# Mutating a minibinder against an Emticicia lipocalin-like protein

The target is a lipocalin-like domain-containing protein from Emticicia.

Target sequence: MKKLVVALGITIGLLSCQSDISPKKLIGEWSPTYEMQQKENGKWGKWVTINTLMALPNIEFKTSGAFLRDGKPGAECCSAGNKYTVKDKTIFFSDLKDCPNVSCVTGPQWTIYQLDSKVMVIGSAESRSKYLRVK

Starting binder: QYSDFMLRMLRRVRRAMRRYRRRRGLRRATRAQIRRVAREQLRKIAPPPLYSQIVDEAEAVLAAE

The two are predicted to dock like this:
């Protein structure tokens, strides 16, 4: 009996350490840096700053599973849905927008390349962009 | 003033729009036709989080030309 109690105590401690893992780091609001990279000959190229006439939106991942752009439902044609889940380093979107005149294959997904308390780098296999945490 | 990245994207879409108009005998394209071509051209190369905004930007620029 005493040996089983000690083993359970150790197991509980290990589970507590694992509770600090990445899905919680995604939660919050993120501001675009206007920086992006593309793959060049199979390797990531330079970070370049892009300029647009229209401001890029902040994006937000809520604990409820909602995805927002500038505080509004975030679904986009072939790119994002209003809801998200995370598995490993992939964000999967659902509640998608209808996309007339465009064939979207499967639900859109983004790869997480970097995610810490300040910085998020997300994109596809071919291009990625950088965000800074707002909140 | 656009970055080199945005200029490359606009050039890519503009080239595809010329082919689209030529095949169909069109003198001008509608905004919907420009948007469709932009979506097709930018799908694999624009970072997914920025895709819709880059498509909207390309549509606005090409519609004004």
């Amino acid at each position: 009996m005493k040996k089983l109690v000690v083993a359970l105590g150790i197991t509980i401690g290990l589970l507590s350490c694992q509770s600090d893992i990445s899905p919680k780091k995604l939660i919050g609001e993120w501001s675009p840096t206007y920086e992006m990279q593309q793959k060049e000959n199979g390797k990531w190229g330079k970070w370049v700053t892009i300029n647009t006439l229209m401001a890029l939106p902040n994006i937000e991942f809520k604990t409820s599973g909602a995805f927002l752009r500038d505080g509004k439902p975030g679904a986009e044609c072939c790119s994002a849905g209003n809801k998200y889940t995370v598995k490993d380093k992939t964000i999967f979107f659902s509640d998608l927008k209808d996309c007339p005149n465009v064939s979207c294959v499967t639900g859109p997904q983004w790869t997480i390349y970097q995610l810490d308390s300040k910085v998020m780098v997300i994109g596809s296999a071919e291009s990625r962009s950088k965000y800074l945490r707002v909140k | 003033q656009y970055s080199d990245f945005m200029l490359r994207m606009l050039r890519r879409v503009r080239r595809a729009m010329r082919r689209y108009r030529r095949r169909r005998g069109l003198r001008r394209a509608t905004r919907a036709q420009i948007r469709r071509v932009a979506r097709e051209q930018l799908r694999k190369i624009a970072p997914p989080p920025l895709y819709s905004q880059i498509v909207d930007e390309a549509e606005a620029v090409l519609a004004a030309e």

Every structure and outcome here is a model's prediction, plausible but not verified by measurement.

## The binder's N-terminus and third helix

Trial 1 makes the binder mutations Q1->L and E57->R. Q1 hydrogen-bonds through its backbone to target N51. E57, in helix 3, rests on target T52 and L53 and hydrogen-bonds to the backbone of L53 and M54. Would you expect these mutations to destabilise the complex?

Result: Yes, the complex is likely destabilised. The model cannot place the binder confidently. Glutamate can accept hydrogen bonds from backbone NH groups and arginine's side chain cannot, which may explain the loss, though Q1->L could contribute.

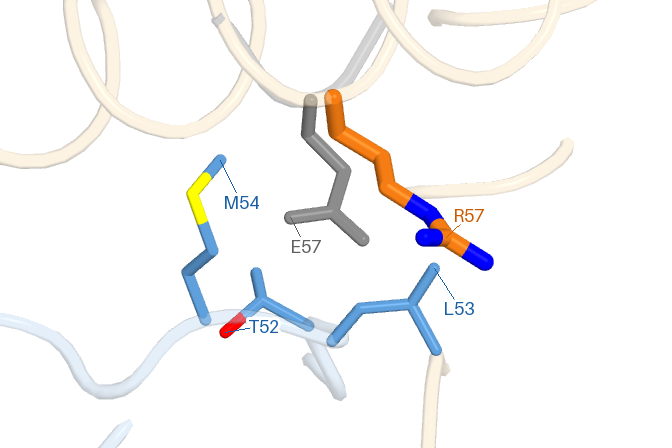
E57->R overlaid on the earlier pose, with the old side chain gray, the new one orange, and target T52, L53 and M54 blue. The close-ups each come from a single predicted structure, whose polar contacts are dashed; a bond that most other predictions lack is treated as absent in the text.

Trial 2 pairs R8->M, in helix 1, with E57->Q. R8 hydrogen-bonds to target Q38, while E57 holds the target's T52–M54 loop. Does this variant outperform the running best, still the starting design?

Result: No, it is predicted to underperform. Its pose is uncertain. Glutamine keeps glutamate's shape without its charge, so the charge may matter, but so may R8's hydrogen bond.

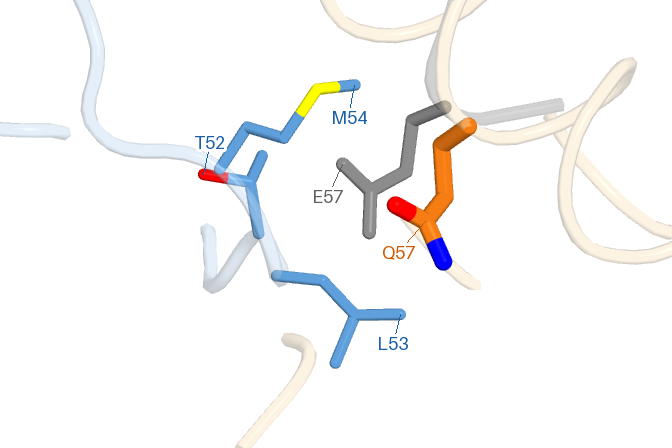
E57->Q overlaid on the earlier pose, beside target T52, L53 and M54.

Trial 3 makes S3->D in the N-terminal loop, where serine lies against target I50. Does this leave binding unchanged?

Result: No, predicted binding rises sharply, and this becomes the running best. D3 keeps the I50 contact and adds a hydrogen bond to the backbone of target N51. Binder Y2 also gains contact with target T52, and binder Q53 bonds to the backbone of target M54. Aspartate probably anchors the N-terminus, helping the binder settle along this loop.

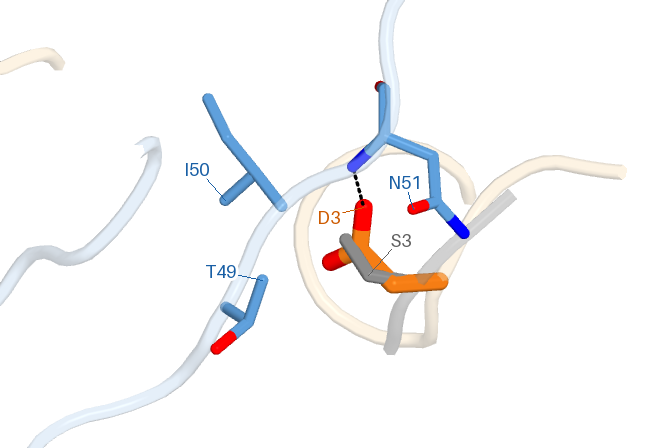
S3->D beside target T49, I50 and N51.

## The binder's second helix and proline turn

Trial 4 combines P47->M and E57->P. P47, just before helix 3, nestles against target M36, S127 and R128, and E57 grips the target's T52–M54 loop. Would you expect a less stable complex?

Result: Yes, it is likely much less stable. No reliable pose emerges. Removing one proline may loosen the turn, while adding another may distort helix 3 and forfeit E57's hydrogen bonds.

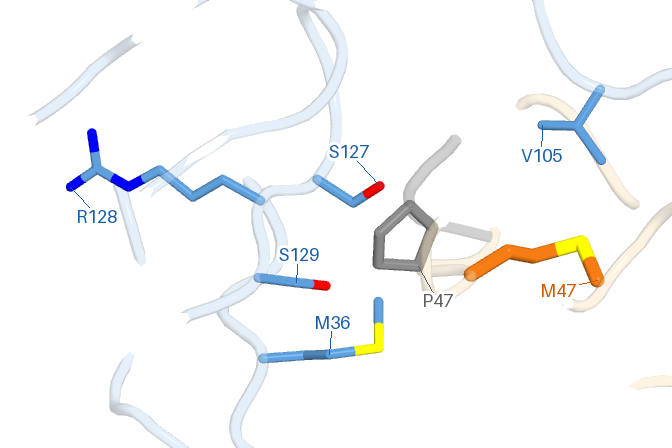
P47->M with target M36, S127, R128 and S129.

Trial 5 reverses a charge in helix 2 with R43->E. In the running best, R43 only grazes target S103. Is it correct to say that this variant binds better?

Result: Incorrect; predicted performance is on par, so R43 stays. E43 contacts target C104 and V105 and hydrogen-bonds to T106 and the backbone of V105 and T106. Binder K44 also reaches V105. These additions bring no clear benefit, perhaps because the new bonds merely replace bonds to water.

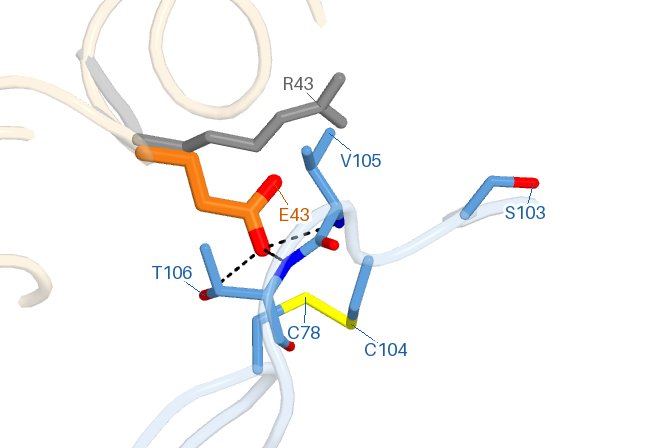
R43->E near target S103, C104, V105 and T106.

Trial 6 makes R39->W and E57->A. R39, in helix 2, leans on target C77 and V102, and E57 bonds to the backbone of target L53 and M54. Is binding unchanged?

Result: No, predicted binding falls steeply. The model finds no convincing placement. Alanine cannot supply E57's side-chain hydrogen bonds, though this trial alone cannot separate that loss from tryptophan's added bulk.

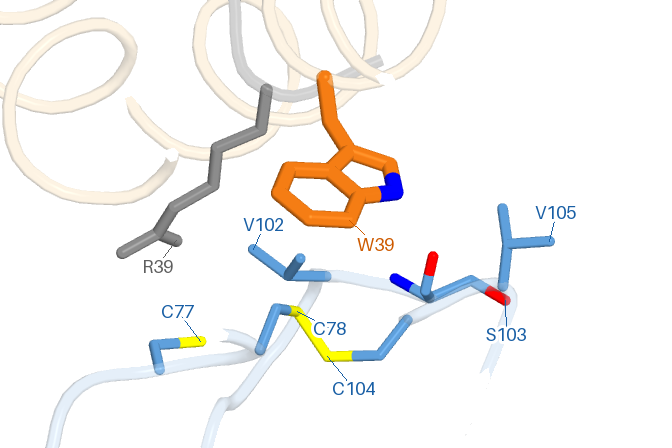
R39->W near target C77, C78 and V102.

Trial 7 makes P47->T and P49->Q. P47 touches target M36, S127 and R128. P49, early in helix 3, sits against target W110, I122 and Y131, with its backbone bonded to R69. Should this destabilise the complex?

Result: Yes, the predicted destabilisation is large. T47 retains only target S127. Q49 hydrogen-bonds to target S129 and touches Y131, but loses W110, I122 and R69. The backbone bonds from binder I45 to target Q38 and binder A46 to target S127 also disappear. Flexible polar residues probably fit this largely hydrophobic patch less well than proline rings.

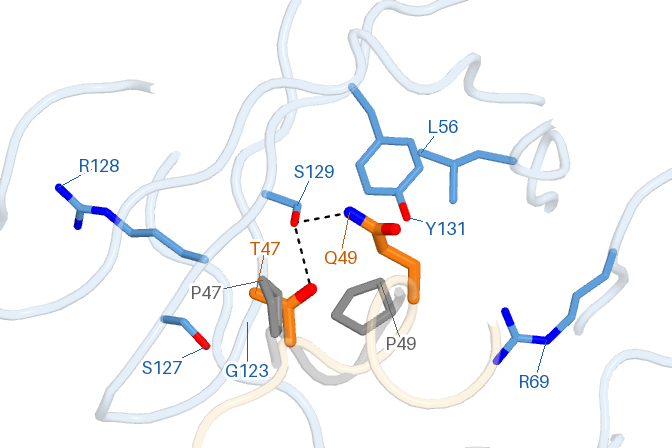
P47->T and P49->Q among target R69, S127, R128, S129 and Y131.

Trial 8 makes R8->L and R39->E. R8 now just brushes target Q38, while R39 lies on target C77 and V102. Does the variant beat the running best?

Result: No, it is predicted to do far worse. L8 has no lasting target contact, and E39 keeps only V102. A negative charge at 39 may be unwelcome near target E76, although R8->L could share the blame.

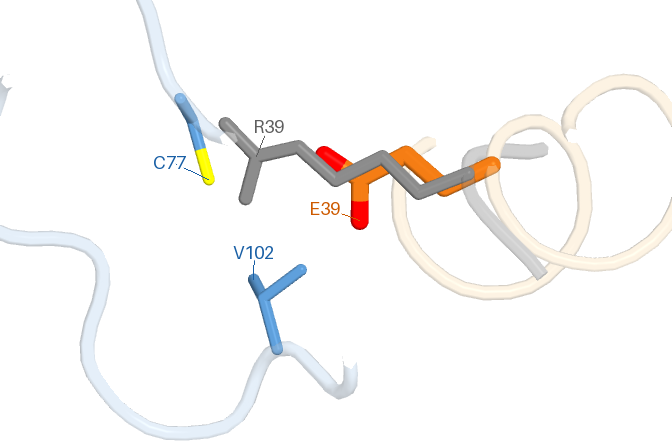
R39->E beside target C77 and V102.

## Around the target's strands

Trial 9 combines I45->H and Q53->S. The backbone of I45, in the loop before helix 3, bonds to target Q38 and S127. Q53 touches target L56 and bonds to the backbone of M54. Does binding stay the same?

Result: No, predicted binding goes up, and both mutations join the running best. H45 keeps only the Q38 bond, and S53 barely reaches target L56 and P57. Binder M6 replaces Y2 against target T52, binder P49 gains target G123, and binder L50 loses target L56. The binder may sit slightly differently, but the contacts do not clearly explain the gain.

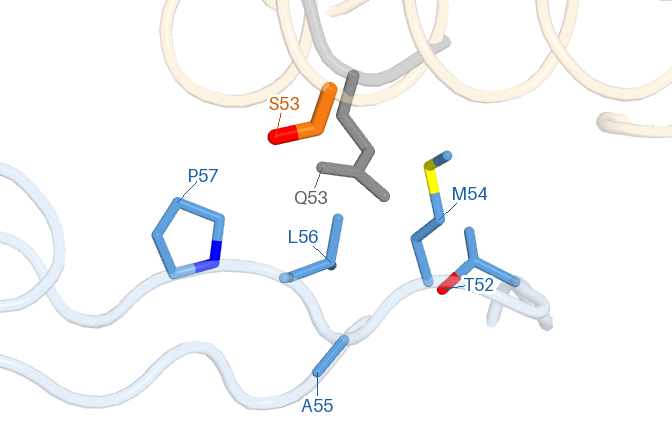
Q53->S near target M54, L56 and P57.

Trial 10 makes A46->V in the same loop, where alanine's backbone hydrogen-bonds to target S127. Would you expect this to destabilise the complex?

Result: No, stability likely stays about the same, and the mutation is not kept. V46 only skims S127. Alanine's contact is through its backbone, so the side chain may matter little here.

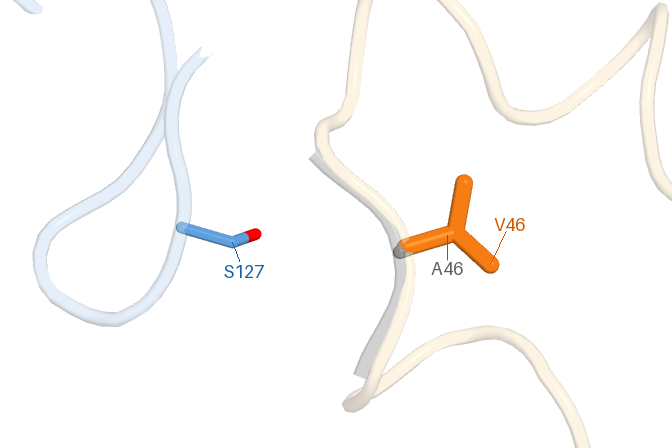
A46->V beside target S127.

Trial 11 makes P49->M. The proline fits against target W110, I122, G123 and Y131, and its backbone bonds to R69. Is it correct to say that methionine outperforms it?

Result: Incorrect; it is predicted to underperform badly. M49 keeps that packing and adds target S129, but the R69 bond goes, and binder P47 and L50 lose S129. Gains elsewhere, including a salt bridge from binder R39 to target E76, do not compensate. Since even a hydrophobic replacement fares poorly, proline's rigid geometry probably matters.

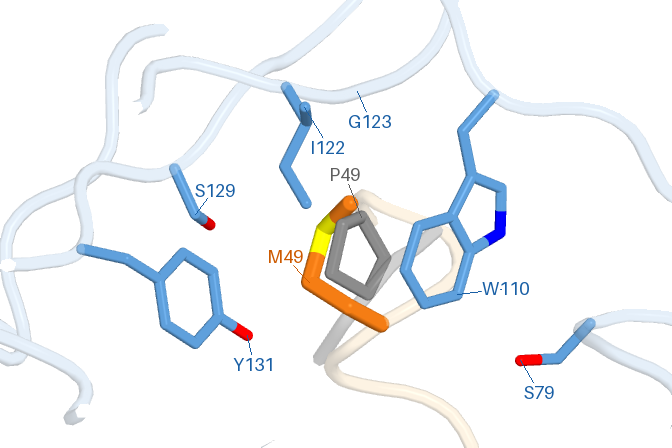
P49->M among target W110, I122, G123, S129 and Y131.

## The target's I50–L56 loop and neighbouring surfaces

Trial 12 makes E57->W alone. E57 lies on target T52 and L53 and bonds to the backbone of L53 and M54. Does the swap leave binding unchanged?

Result: No, predicted binding drops greatly. W57 touches only target M54, without the hydrogen bonds. Binder Y2 also loses target N51, and binder P49 loses target G123. The loop's exposed backbone appears to need a polar partner that aromatic bulk cannot replace.

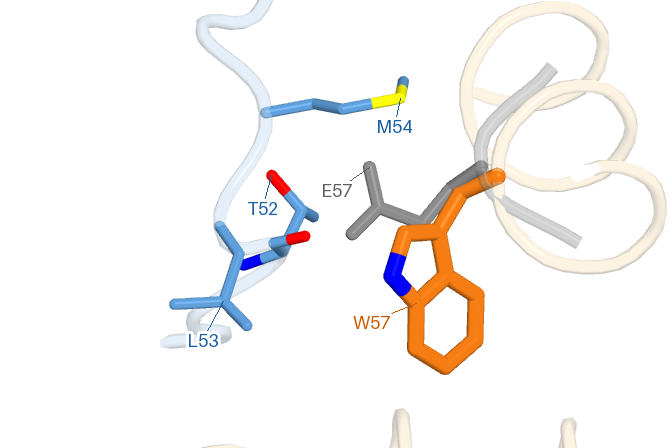
E57->W beside target T52, L53 and M54.

Trial 13 pairs D3->K with L50->H. D3 touches target I50 and bonds to the backbone of N51, while binder L50, in helix 3, rests on target S129. Would you expect destabilisation?

Result: Yes, the complex is likely far less stable. K3 makes no steady contact, and binder Q1 and Y2 let go of target N51 and L53, respectively. H50 hydrogen-bonds to target S129 and touches L56 and Y131. Losing the N-terminal anchor is a plausible cause, consistent with trial 3, though histidine may also carry a cost.

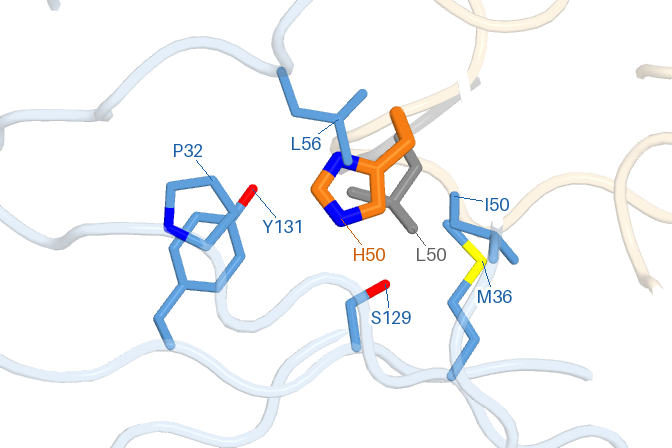
L50->H among target I50, L56, S129 and Y131.

Trial 14 combines A46->V with Y51->L. A46's backbone bonds to target S127, and Y51, in helix 3, touches target S79. Does this variant outperform the running best?

Result: Yes, it is predicted to bind better, and both mutations carry forward. V46 keeps the S127 bond, while L51 has no persistent target contact. Binder R39 gains a hydrogen bond to the backbone of target C77, and binder Y2 loses target N51. Because A46->V alone is neutral, Y51->L seems to help, by itself or together with valine. Removing the ring may let helix 2 settle against the target.

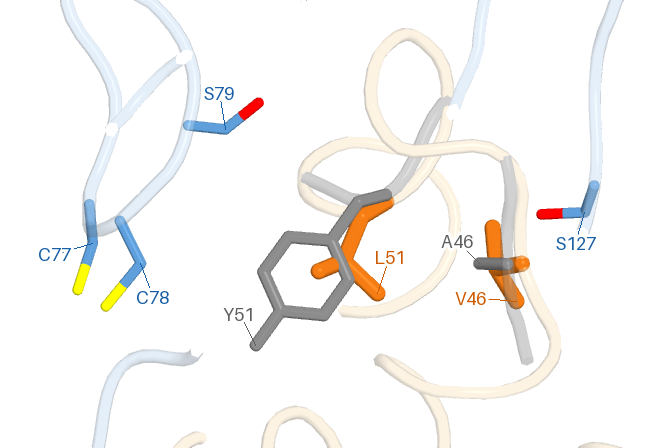
A46->V and Y51->L with target C77, C78, S79 and S127.

Trial 15 makes I54->E and E57->I in helix 3. I54 lightly touches target I50, and E57 holds the target's T52–M54 loop. Does exchanging them leave binding as it is?

Result: No, modelled binding is much weaker. The binder has no dependable pose. A glutamate one helical turn earlier apparently cannot stand in for E57, and putting a charge at 54 may do its own damage.

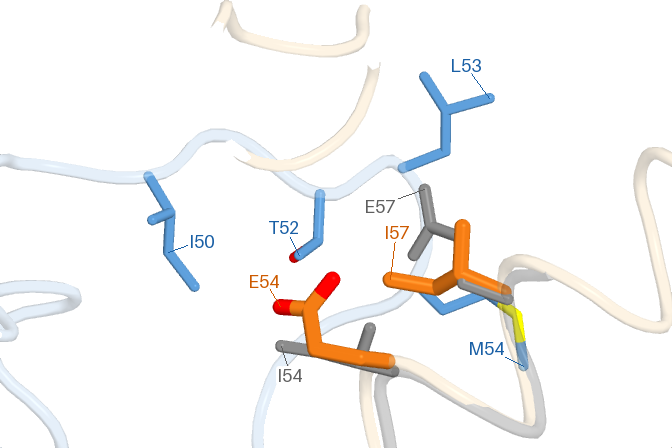
I54->E and E57->I overlaid on the earlier pose, near target I50, T52, L53 and M54.

## The binder's first two helices and the turn

Trial 16 makes M6->Y and P47->N. M6, in helix 1, meets target T52, and P47 sits against target M36, S127, R128 and S129. Would these mutations destabilise the complex?

Result: Yes, the model predicts severe destabilisation, with no trustworthy pose. Every variant lacking P47 fares badly, suggesting that its ring shapes the turn, but each carries a second mutation. Here, tyrosine could also crowd target T52.

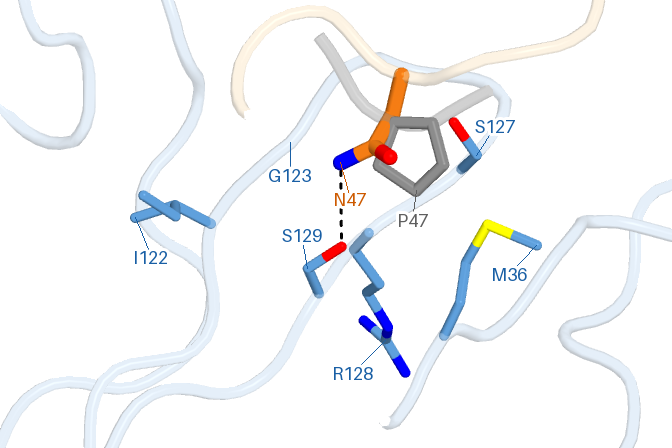
P47->N with target M36, S127, R128 and S129.

Trial 17 makes R39->W alone. R39 now touches target C77 and hydrogen-bonds to its backbone. Is it correct to say that this variant outperforms the running best?

Result: Incorrect; predicted binding is comparable, and R39 stays. W39 lies against target C78 and V102, perhaps making up for the lost bond with packing. This points to E57->A as the likely problem in trial 6, although the surrounding design differs.

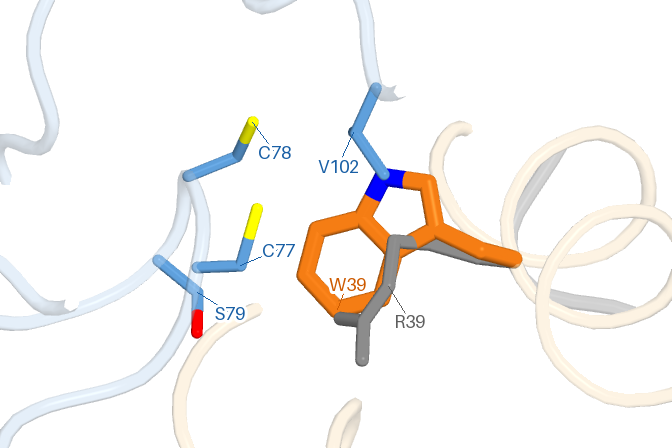
R39->W beside target C77, C78, S79 and V102.

## The interface as a whole

The best design comes from trial 14. It carries S3->D, I45->H, A46->V, Y51->L and Q53->S, and is predicted to bind far better than the start.

Final binder: QYDDFMLRMLRRVRRAMRRYRRRRGLRRATRAQIRRVAREQLRKHVPPPLLSSIVDEAEAVLAAE

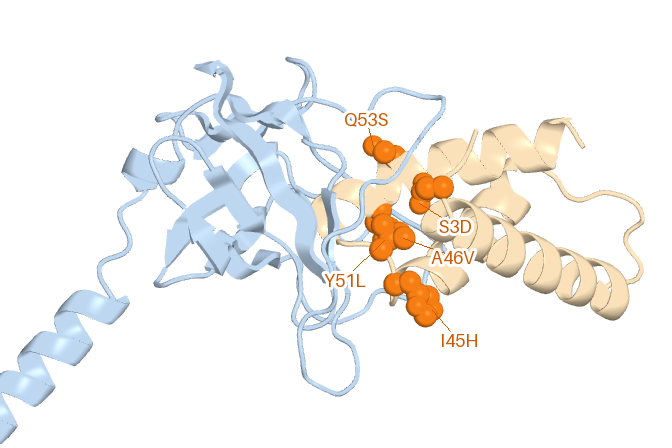
The final complex, with the target pale blue, the binder pale orange and side chains that differ from the start as orange spheres.

The predictions favour acidic side chains at binder positions 3 and 57, hydrogen-bonding to the backbone of the target's N51–M54 loop. Single mutations support both D3 and E57, and every variant without E57 does worse.

On the target's strands, they favour a rigid, compact turn, with binder P49 against target W110, I122 and Y131 and, less certainly, binder P47 against target M36 and S127–S129. Binder Y2, F5 and P48 also contribute contacts but are untested.

Smaller side chains at binder positions 51 and 53 accompany predicted gains, though neither is tested alone. Helix 2 is fairly tolerant, accepting tryptophan at 39 or glutamate at 43, although glutamate at 39 is suspect.

Above all, the predictions argue against trading the acidic anchors or the prolines for bulkier side chains, even when the replacement still touches the target.